# Mutating a minibinder against a Desulfonatronum N-acetyltransferase

The target is an N-acetyltransferase from Desulfonatronum, or possibly one domain of it. The site runs along an exposed β-strand and takes in the neighboring loops and parts of nearby helices.

Target sequence: MTDEQFESFWEIYSESFPEYEKRDRAGQLAVLTRKEYAVNFYSEADSMMGFIAYWDIGGYYFVEHIAIAETGRGRGIGSILMNNLIQSGRNVVLEVEPPVDDTTLRRIKFYERLGFHLNQHHHIQPPLQADGSALHLKLMSFPDKISVEDAELIEKSLRDIVYDDR

Starting minibinder (89 residues): MVDEVFDELLKEIKKEIGSAFKVLWNNKGGIINFNIQAPPKFQEKVIRLVKEIDEKYKKDYKLKILGALDEIVGGTIRAFVFVQLKKKE

Modelled complex:
């Protein structure tokens, strides 16, 4: 990424997530050098409007972050980015908070409309920052639900590949 | 650098067809994969511009058209051009 591309990305990234869901600037620069890590961007002409950040964890793409610039919200850009990733033909997995309130339910329904399935097993994400707490999450998967055995393999791959910098 | 060639291509497209085109893109390991979505009447111009930029930079870079197709998106026909940009070894 050029310095200008990174600043556009970082502006969207830093504004889109609570502290416990995001890396600091140095941590994000470090993961951008990882061969397993990728970011797909959506631009209108030469203006960056959003991105999807994901990891190749073997049999799956793991979606870590999806974010839309404030000026682009409400225009279906998140669906464009996810559908583009789905069209790769790879299995896709992501983490969500358990459905405990209206906000968490709406987020799950967004992914369900895109063809994702909520899996019932519990998943623990280690903290993204050294001083953070572990998160108790659920996995959602596309195109199918995942077995307990596959969930265990995915969780091991996440620990070995994605969470290794923690 | 590949990012400068990519930015030049987007500026040239903007000159020819205005701001009404969309780009999905990434840069992974110095390779930019992208697709340009525009009204179908502009598909030939986009392809021509990709080829012009490829010719301009052919000493050090390659822009390869991986495919070009039309899809129906929300009841509207849209033209897509899929391109890979990389530095030559």
């Amino acid at each position: 990424m050029t310095d200008e591309q990174f600043e556009s990305f970082w502006e969207i990234y830093s504004e889109s997530f609570p502290e416990y869901e995001k890396r600091d600037r140095a941590g994000q620069l470090a993961v951008l050098t990882r061969k397993e890590y990728a970011v797909n961007f959506y631009s209108e002409a030469d203006s960056m409007m959003g991105f999807i950040a994901y990891w190749d964890i073997g049999g799956y793409y793991f979606v870590e972050h999806i974010a839309i610039a404030e000026t682009g919200r409400g225009r279906g850009i998140g669906s464009i980015l996810m559908n583009n990733l789905i069209q790769s033909g790879r299995n896709v997995v992501l983490e969500v908070e358990p459905p405990v309130d209206d906000t968490t339910l709406r987020r799950i329904k967004f992914y369900e409309r895109l063809g994702f399935h909520l899996n019932q097993h519990h998943h623990i994400q280690p903290p993204l920052q050294a001083d953070g707490s572990a998160l108790h999450l659920k996995l959602m998967s596309f195109p199918d639900k995942i077995s307990v055995e596959d969930a265990e393999l995915i969780e091991k791959s996440l620990r070995d590949i994605v969470y290794d910098d923690r | 650098m590949v990012d400068e060639v990519f930015d030049e291509l987007l500026k040239e497209i903007k000159k020819e067809i205005g701001s009404a085109f969309k780009v999905l893109w990434n840069n992974k390991g110095g390779i930019i994969n992208f697709n340009i979505q525009a009204p179908p009447k502009f598909q030939e111009k986009v392809i021509r511009l990709v080829k012009e930029i490829d010719e301009k930079y052919k000493k050090d870079y390659k822009l390869k058209i991986l495919g070009a197709l039309d899809e129906i998106v929300g009841g509207t026909i849209r033209a897509f051009v899929f391109v890979q940009l990389k530095k030559k070894e």

All structures and outcomes below are model-based predictions, and none has been checked by experiment.

The starting binder paired its first strand with the target's: binder F21, V23 and W25 made backbone hydrogen bonds with target A45, S43 and F41, respectively. Its first helix reached target Q5 through D3 and target D46 through K14. A script chose the mutations, which are always in the binder, and each candidate was compared with the parent, the best design up to that point.

## K22R/N27G

Our calculations indicated that K22R/N27G disfavored complex formation. In the parent, strand residue K22 lay against target Y42, while N27 only grazed target M1 and V39. The candidate could not be placed reliably on the target. Arginine kept the charge, but glycine is a poor strand former and may have loosened the pairing edge. Neither mutation was tested alone, and the starting design stayed the parent.

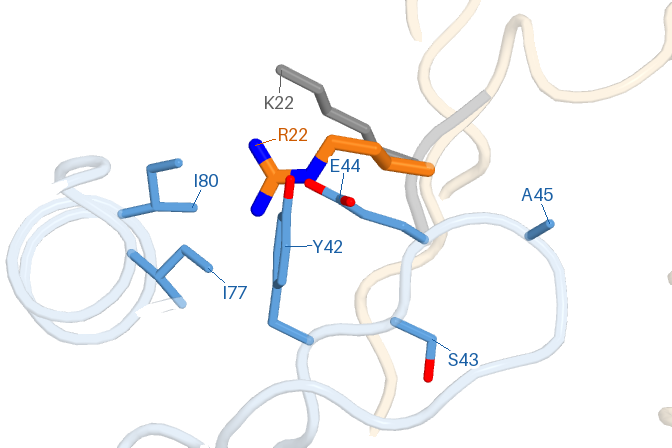
K22R overlaid on the parent's pose near target Y42, E44 and I80, with the old side chain gray, the new one orange and target residues blue. Here and below, any dashes link polar atoms that lie close in one sampled model; the text follows the consensus of the predictions, so the two can differ.

## L10Q/L24W/K28L

With L10Q/L24W/K28L, engagement with the target was predicted to be impaired. Strand residue L24 had nestled against target Y42, I80 and N84, whereas helix residue L10 and strand residue K28 touched the target only lightly. No dependable pose emerged. Tryptophan may have been too big for the leucine's spot, though a polar glutamine could also have disturbed the helix's packing. The set was dropped.

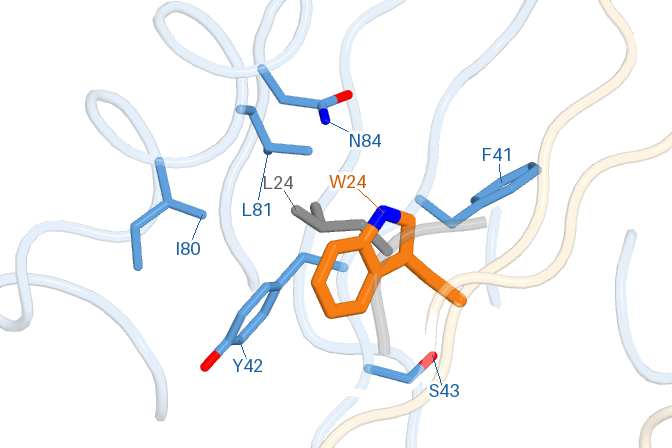
L24W overlaid on the parent's pose, with target Y42, I80, L81 and N84.

## D3A/N27V

D3A/N27V greatly improved predicted binding. In the first helix, D3 had contacted target T2 and Q5 and hydrogen-bonded to the latter; alanine gave up that bond and sat against target M1 and T2. V27 still only brushed target M1 and V39, now along with F41.

Those modest changes do not obviously account for so large a gain. Removing a carboxylate near the target's acidic N-terminal helix may have helped, as may valine's preference for strands. Both mutations were carried forward, with the credit unresolved.

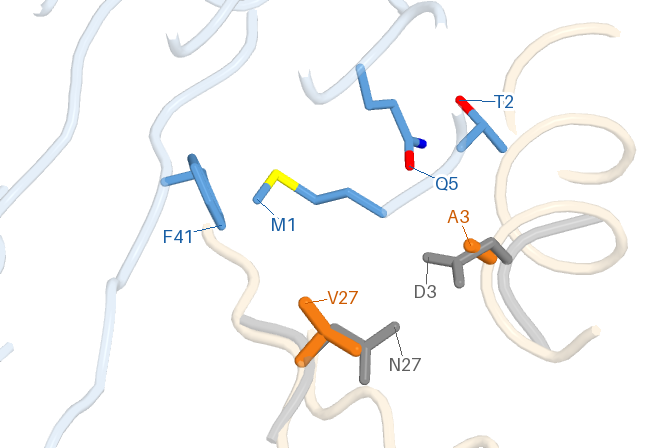
D3A and N27V with target M1, T2, Q5 and F41.

## A3W/D7L/S19L

Predicted binding by the A3W/D7L/S19L variant trailed the parent's by a wide margin. W3 rested on target T2 and Q5, where alanine had met M1 and T2. One helical turn along, L7 lost the aspartate's faint contact with target Q5, while loop position 19 still just skimmed target A45. Bulky hydrophobic groups may have been a poor match for the polar patch around target Q5. The parent was kept.

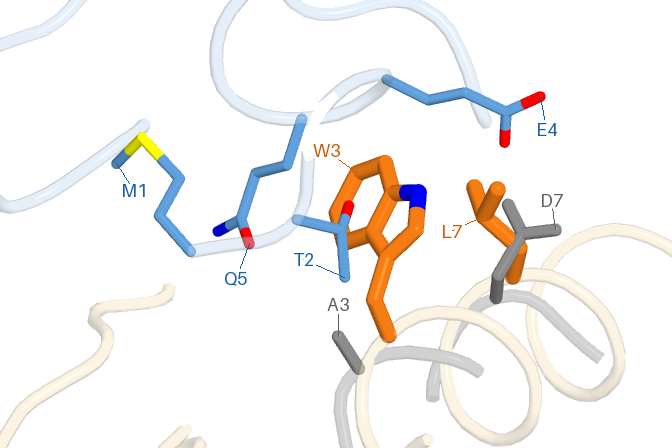
A3W and D7L with target M1, T2, E4 and Q5.

## A3G

The calculations indicated that A3G favored complex formation. Alanine's packing against target M1 and T2 gave way to a hydrogen bond from the glycine backbone to target Q5, and binder D7 gained its own hydrogen bond to Q5. Glycine usually costs helix stability, but here, near the start of the helix, losing the methyl group probably allowed a closer approach. This candidate became the parent.

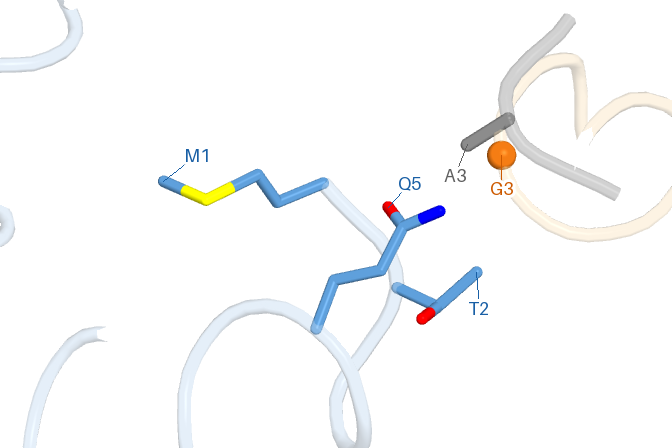
A3G with target M1, T2 and Q5.

## K14N

On taking K14N, the binder was expected to engage the target far less well. From the first helix, K14 had formed a salt bridge with target loop residue D46. Asparagine, shorter and uncharged, barely reached target A45 and D46. As the only mutation, it made a good case that the lysine's charge and reach mattered. K14 stayed.

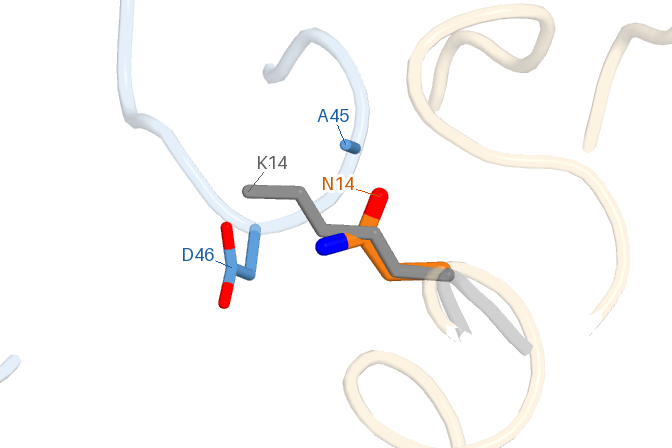
K14N with target A45 and D46.

## F6Q/V23N/K28A

F6Q/V23N/K28A severely impaired predicted binding. Helix residue F6 had only grazed target Q5, and V23 had paired with target S43 through its backbone. By this stage, K28 was hydrogen-bonding to the backbone of target R34 and Y37 and lying against target K35.

The candidate had no trustworthy pose. Alanine could not have made the lysine's hydrogen bonds, and the two polar replacements may have weakened the binder's own fold. None of the three was kept.

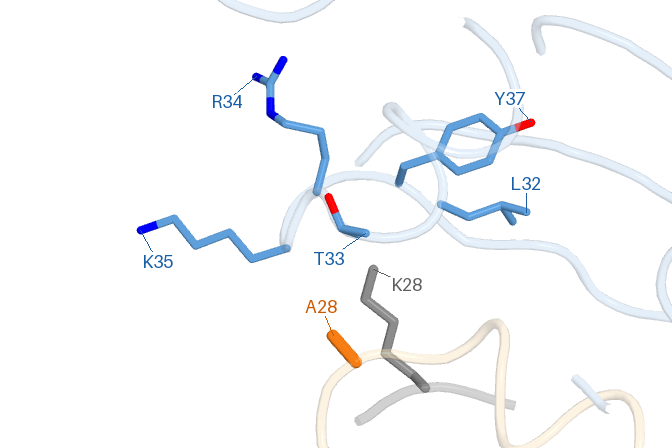
K28A overlaid on the parent's pose, with target L32, R34, K35 and Y37.

## S19P/P39K/F42H

In the model, binding by the S19P/P39K/F42H variant surpassed that of the parent. Proline at loop position 19 touched target A45 as lightly as serine had. Position 39, in another loop, and position 42, in the second helix, had no consistent target contact before or after. Their contacts did not explain the gain, which may have come from the binder's own conformation. All three were carried forward.

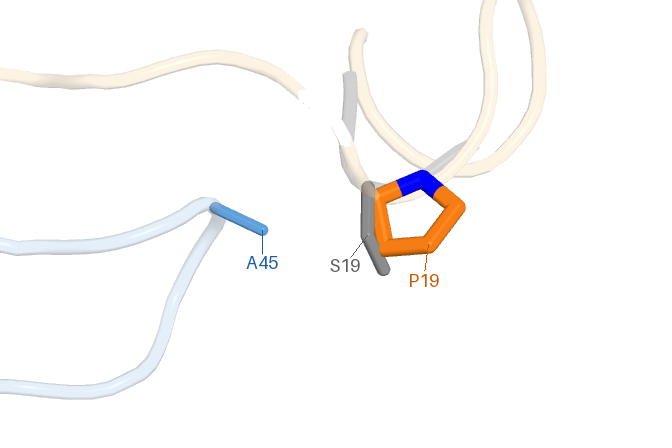
S19P beside target A45.

## F6N

Our calculations indicated that F6N strongly disfavored complex formation. Although F6 had hardly touched target Q5, this one mutation left the binder without a convincing pose. The phenylalanine probably served a structural purpose, holding the first helix against the rest of the binder, which a small polar residue would do poorly. That also fitted the earlier result with the F6Q set. F6 was retained.

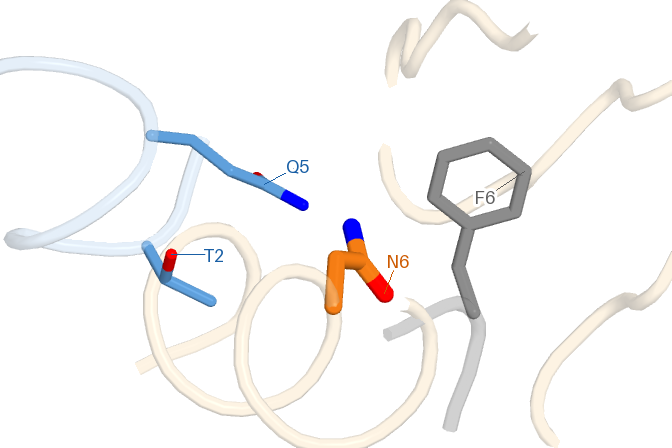
F6N overlaid on the parent's pose, with target T2 and Q5.

## K22V/K28Q

With K22V/K28Q in place, modelled engagement was much poorer. Valine still lay against target Y42, as K22 had. The visible loss was at position 28: the parent's lysine hydrogen-bonded to the backbone of target L32, R34 and Y37, whereas glutamine merely brushed target K35. A lysine ammonium group can donate to several carbonyls at once, so its removal was the likelier cause, although K22V may have contributed. The parent stood.

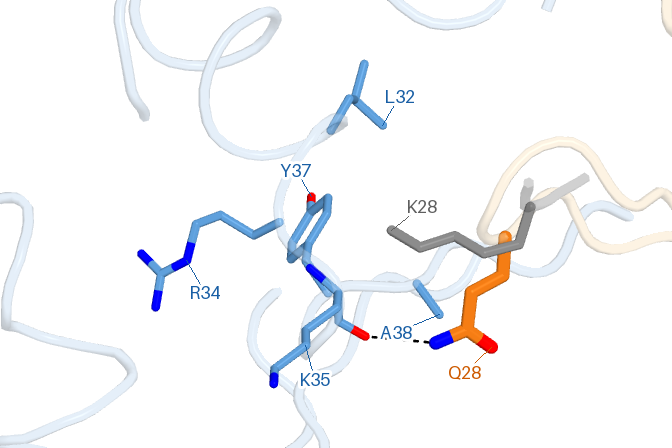
K28Q with target L32, R34, K35 and Y37.

## F21P

F21P sharply reduced predicted binding. In the loop leading into the first strand, F21 had rested on target A45 and shared a backbone hydrogen bond with it. The proline variant could not be positioned with confidence. Proline lacks an amide hydrogen and restricts the backbone, so it plausibly disrupted this end of the strand pairing, besides removing the aromatic ring. It was discarded.

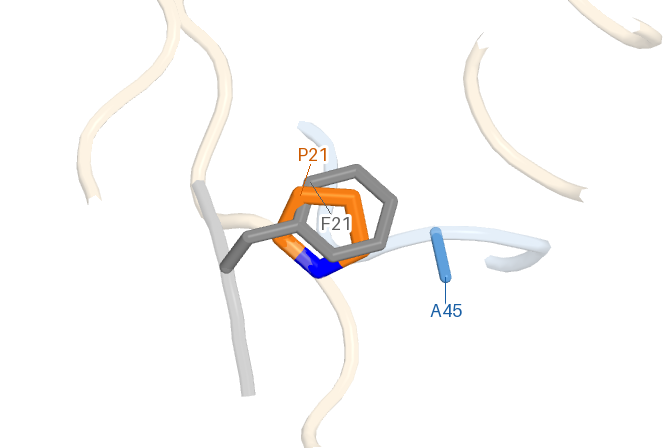
F21P beside target A45.

## V23L/N26H/K28Y

Computed binding by the V23L/N26H/K28Y variant fell far behind the parent's. L23 kept the backbone bond to target S43 and added packing there, and H26 preserved the asparagine's hydrogen bond and packing with target N40. Y28 still lay on target K35 but made none of the lysine's bonds to the target backbone. Binder K14 also slipped off target A45. Position 28 was again the leading suspect, and the parent was unchanged.

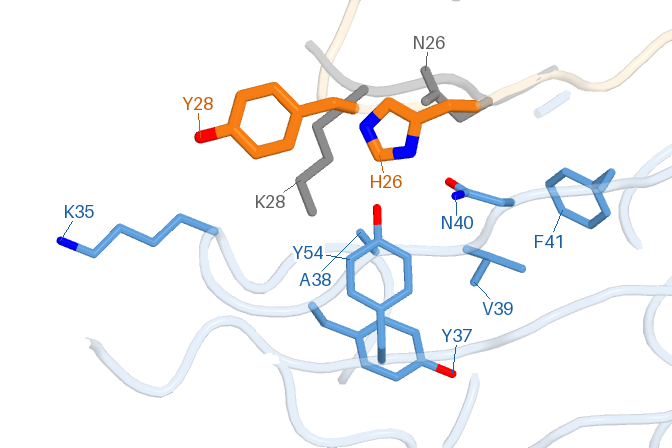
N26H and K28Y with target K35, Y37, V39 and N40.

## G3A/K41E/K45E

The calculations indicated that G3A/K41E/K45E heavily disfavored complex formation. G3 had bonded to target Q5 through its backbone, while binder K41 and K45, in the second helix, had no lasting target contact. No reliable pose remained.

Returning to alanine probably cost something, but an earlier parent had accommodated it. The two charge reversals may therefore have added to the loss, by upsetting the binder's own electrostatics or repelling an acidic target. The set was not kept.

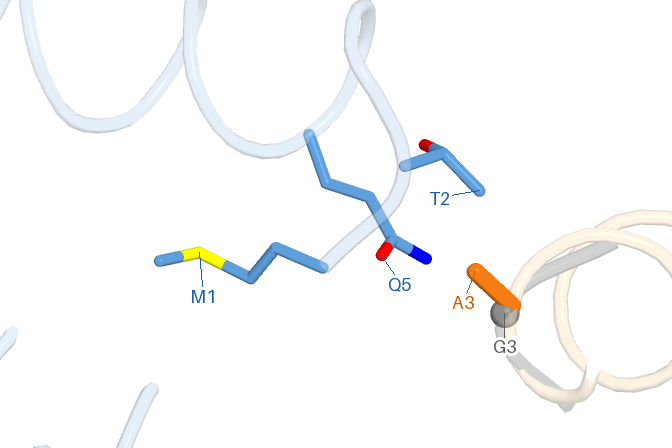
G3A overlaid on the parent's pose, with target M1, T2 and Q5.

## D7V/V23W/N26V

Given D7V/V23W/N26V, the binder's predicted engagement was badly impaired. D7 had hydrogen-bonded to target Q5, N26 to target N40, and the V23 backbone to target S43. The model could not settle on a placement. Valines could supply neither side-chain hydrogen bond, and tryptophan may have crowded the paired strands. The effects could not be separated, and the parent remained.

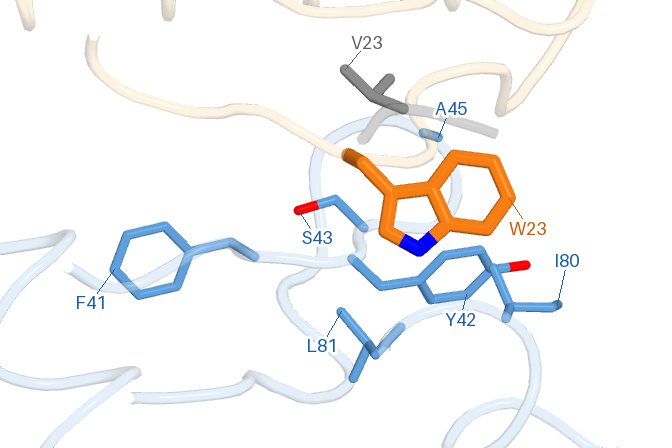
V23W overlaid on the parent's pose, with target F41, Y42, S43 and A45.

## D7N/L10F

D7N/L10F greatly weakened modelled binding. D7 had sat close to the like charge of target E4, so an amide might have seemed a sensible swap. However, N7 lost the hydrogen bond to target Q5 and only skimmed target T2, E4 and Q5. F10 likewise barely met target A45 and D46, where leucine had packed against D46.

Elsewhere, binder K14 left target A45, and binder K28 lost its bonds to target L32 and R34. Such scattered losses suggested that the whole binder had shifted. Neither mutation was kept.

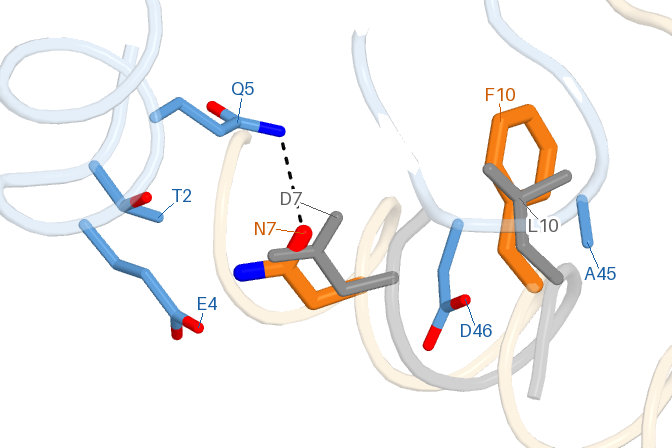
D7N and L10F with target T2, E4, Q5, A45 and D46.

## P19A/F82E

Predicted binding by the P19A/F82E variant resembled that of the parent. Alanine grazed target A45 just as proline had, and position 82, on the fourth strand, stayed clear of the target. Binder K14 lost its packing on target A45 with no evident net cost. This suggested that neither that contact nor proline at 19 was essential. The parent was retained.

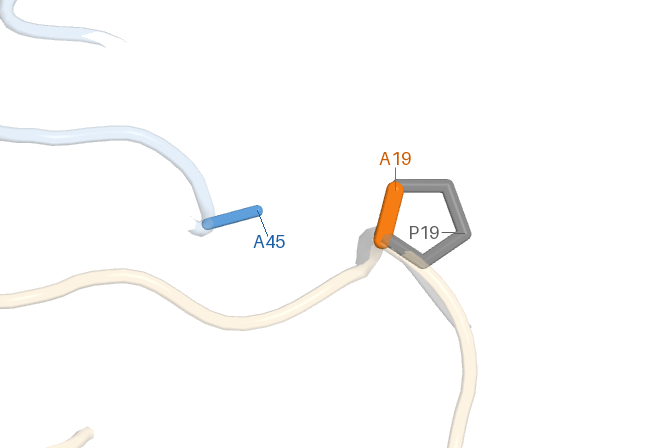
P19A beside target A45.

## The resulting design and what the target wants

The best design was the S19P/P39K/F42H candidate, which carried D3G/S19P/N27V/P39K/F42H relative to the start. It was predicted to bind far better than the starting binder, with a confidently modelled interface.

Final sequence: MVGEVFDELLKEIKKEIGPAFKVLWNVKGGIINFNIQAKPKHQEKVIRLVKEIDEKYKKDYKLKILGALDEIVGGTIRAFVFVQLKKKE

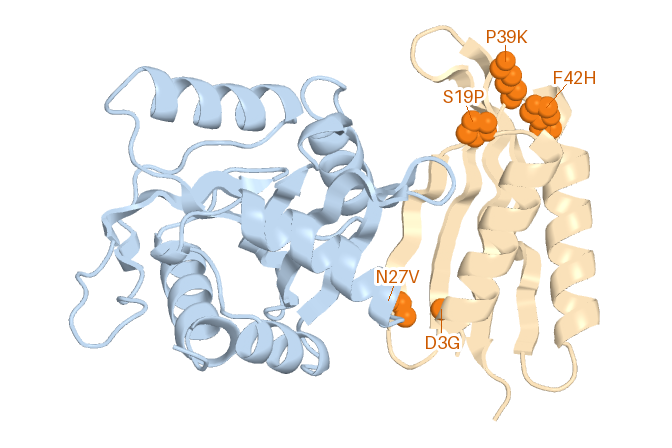
The final complex, with the target pale blue, the binder pale orange and side chains that differ from the start as orange spheres.

The predictions favored an intact edge strand, with binder positions 21, 23 and 25 pairing with target A45, S43 and F41. Along it, the best design kept K22 on target Y42, a medium-sized hydrophobe at 24 against target Y42, I80 and N84, and a hydrogen-bonding residue at 26 for target N40. Binder W25, which packed against target Q5, F41 and M48, was never varied.

Two binder lysines appeared to anchor the interface: K14 at target D46, and K28 at the backbone of target L32, R34 and Y37. The case for K14 was cleaner, because K28 was only ever changed alongside other residues. In the first helix, the predictions favored glycine at 3 and aspartate at 7, both bonding to target Q5, with phenylalanine at 6 and leucine at 10.

The clearest things to avoid were proline at 21, a small polar residue at 6 and loss of the lysine at 14. Bulky residues at 3, 23 or 24 and glutamates at 41 and 45 also fared poorly in the predictions, though only as parts of larger sets of mutations.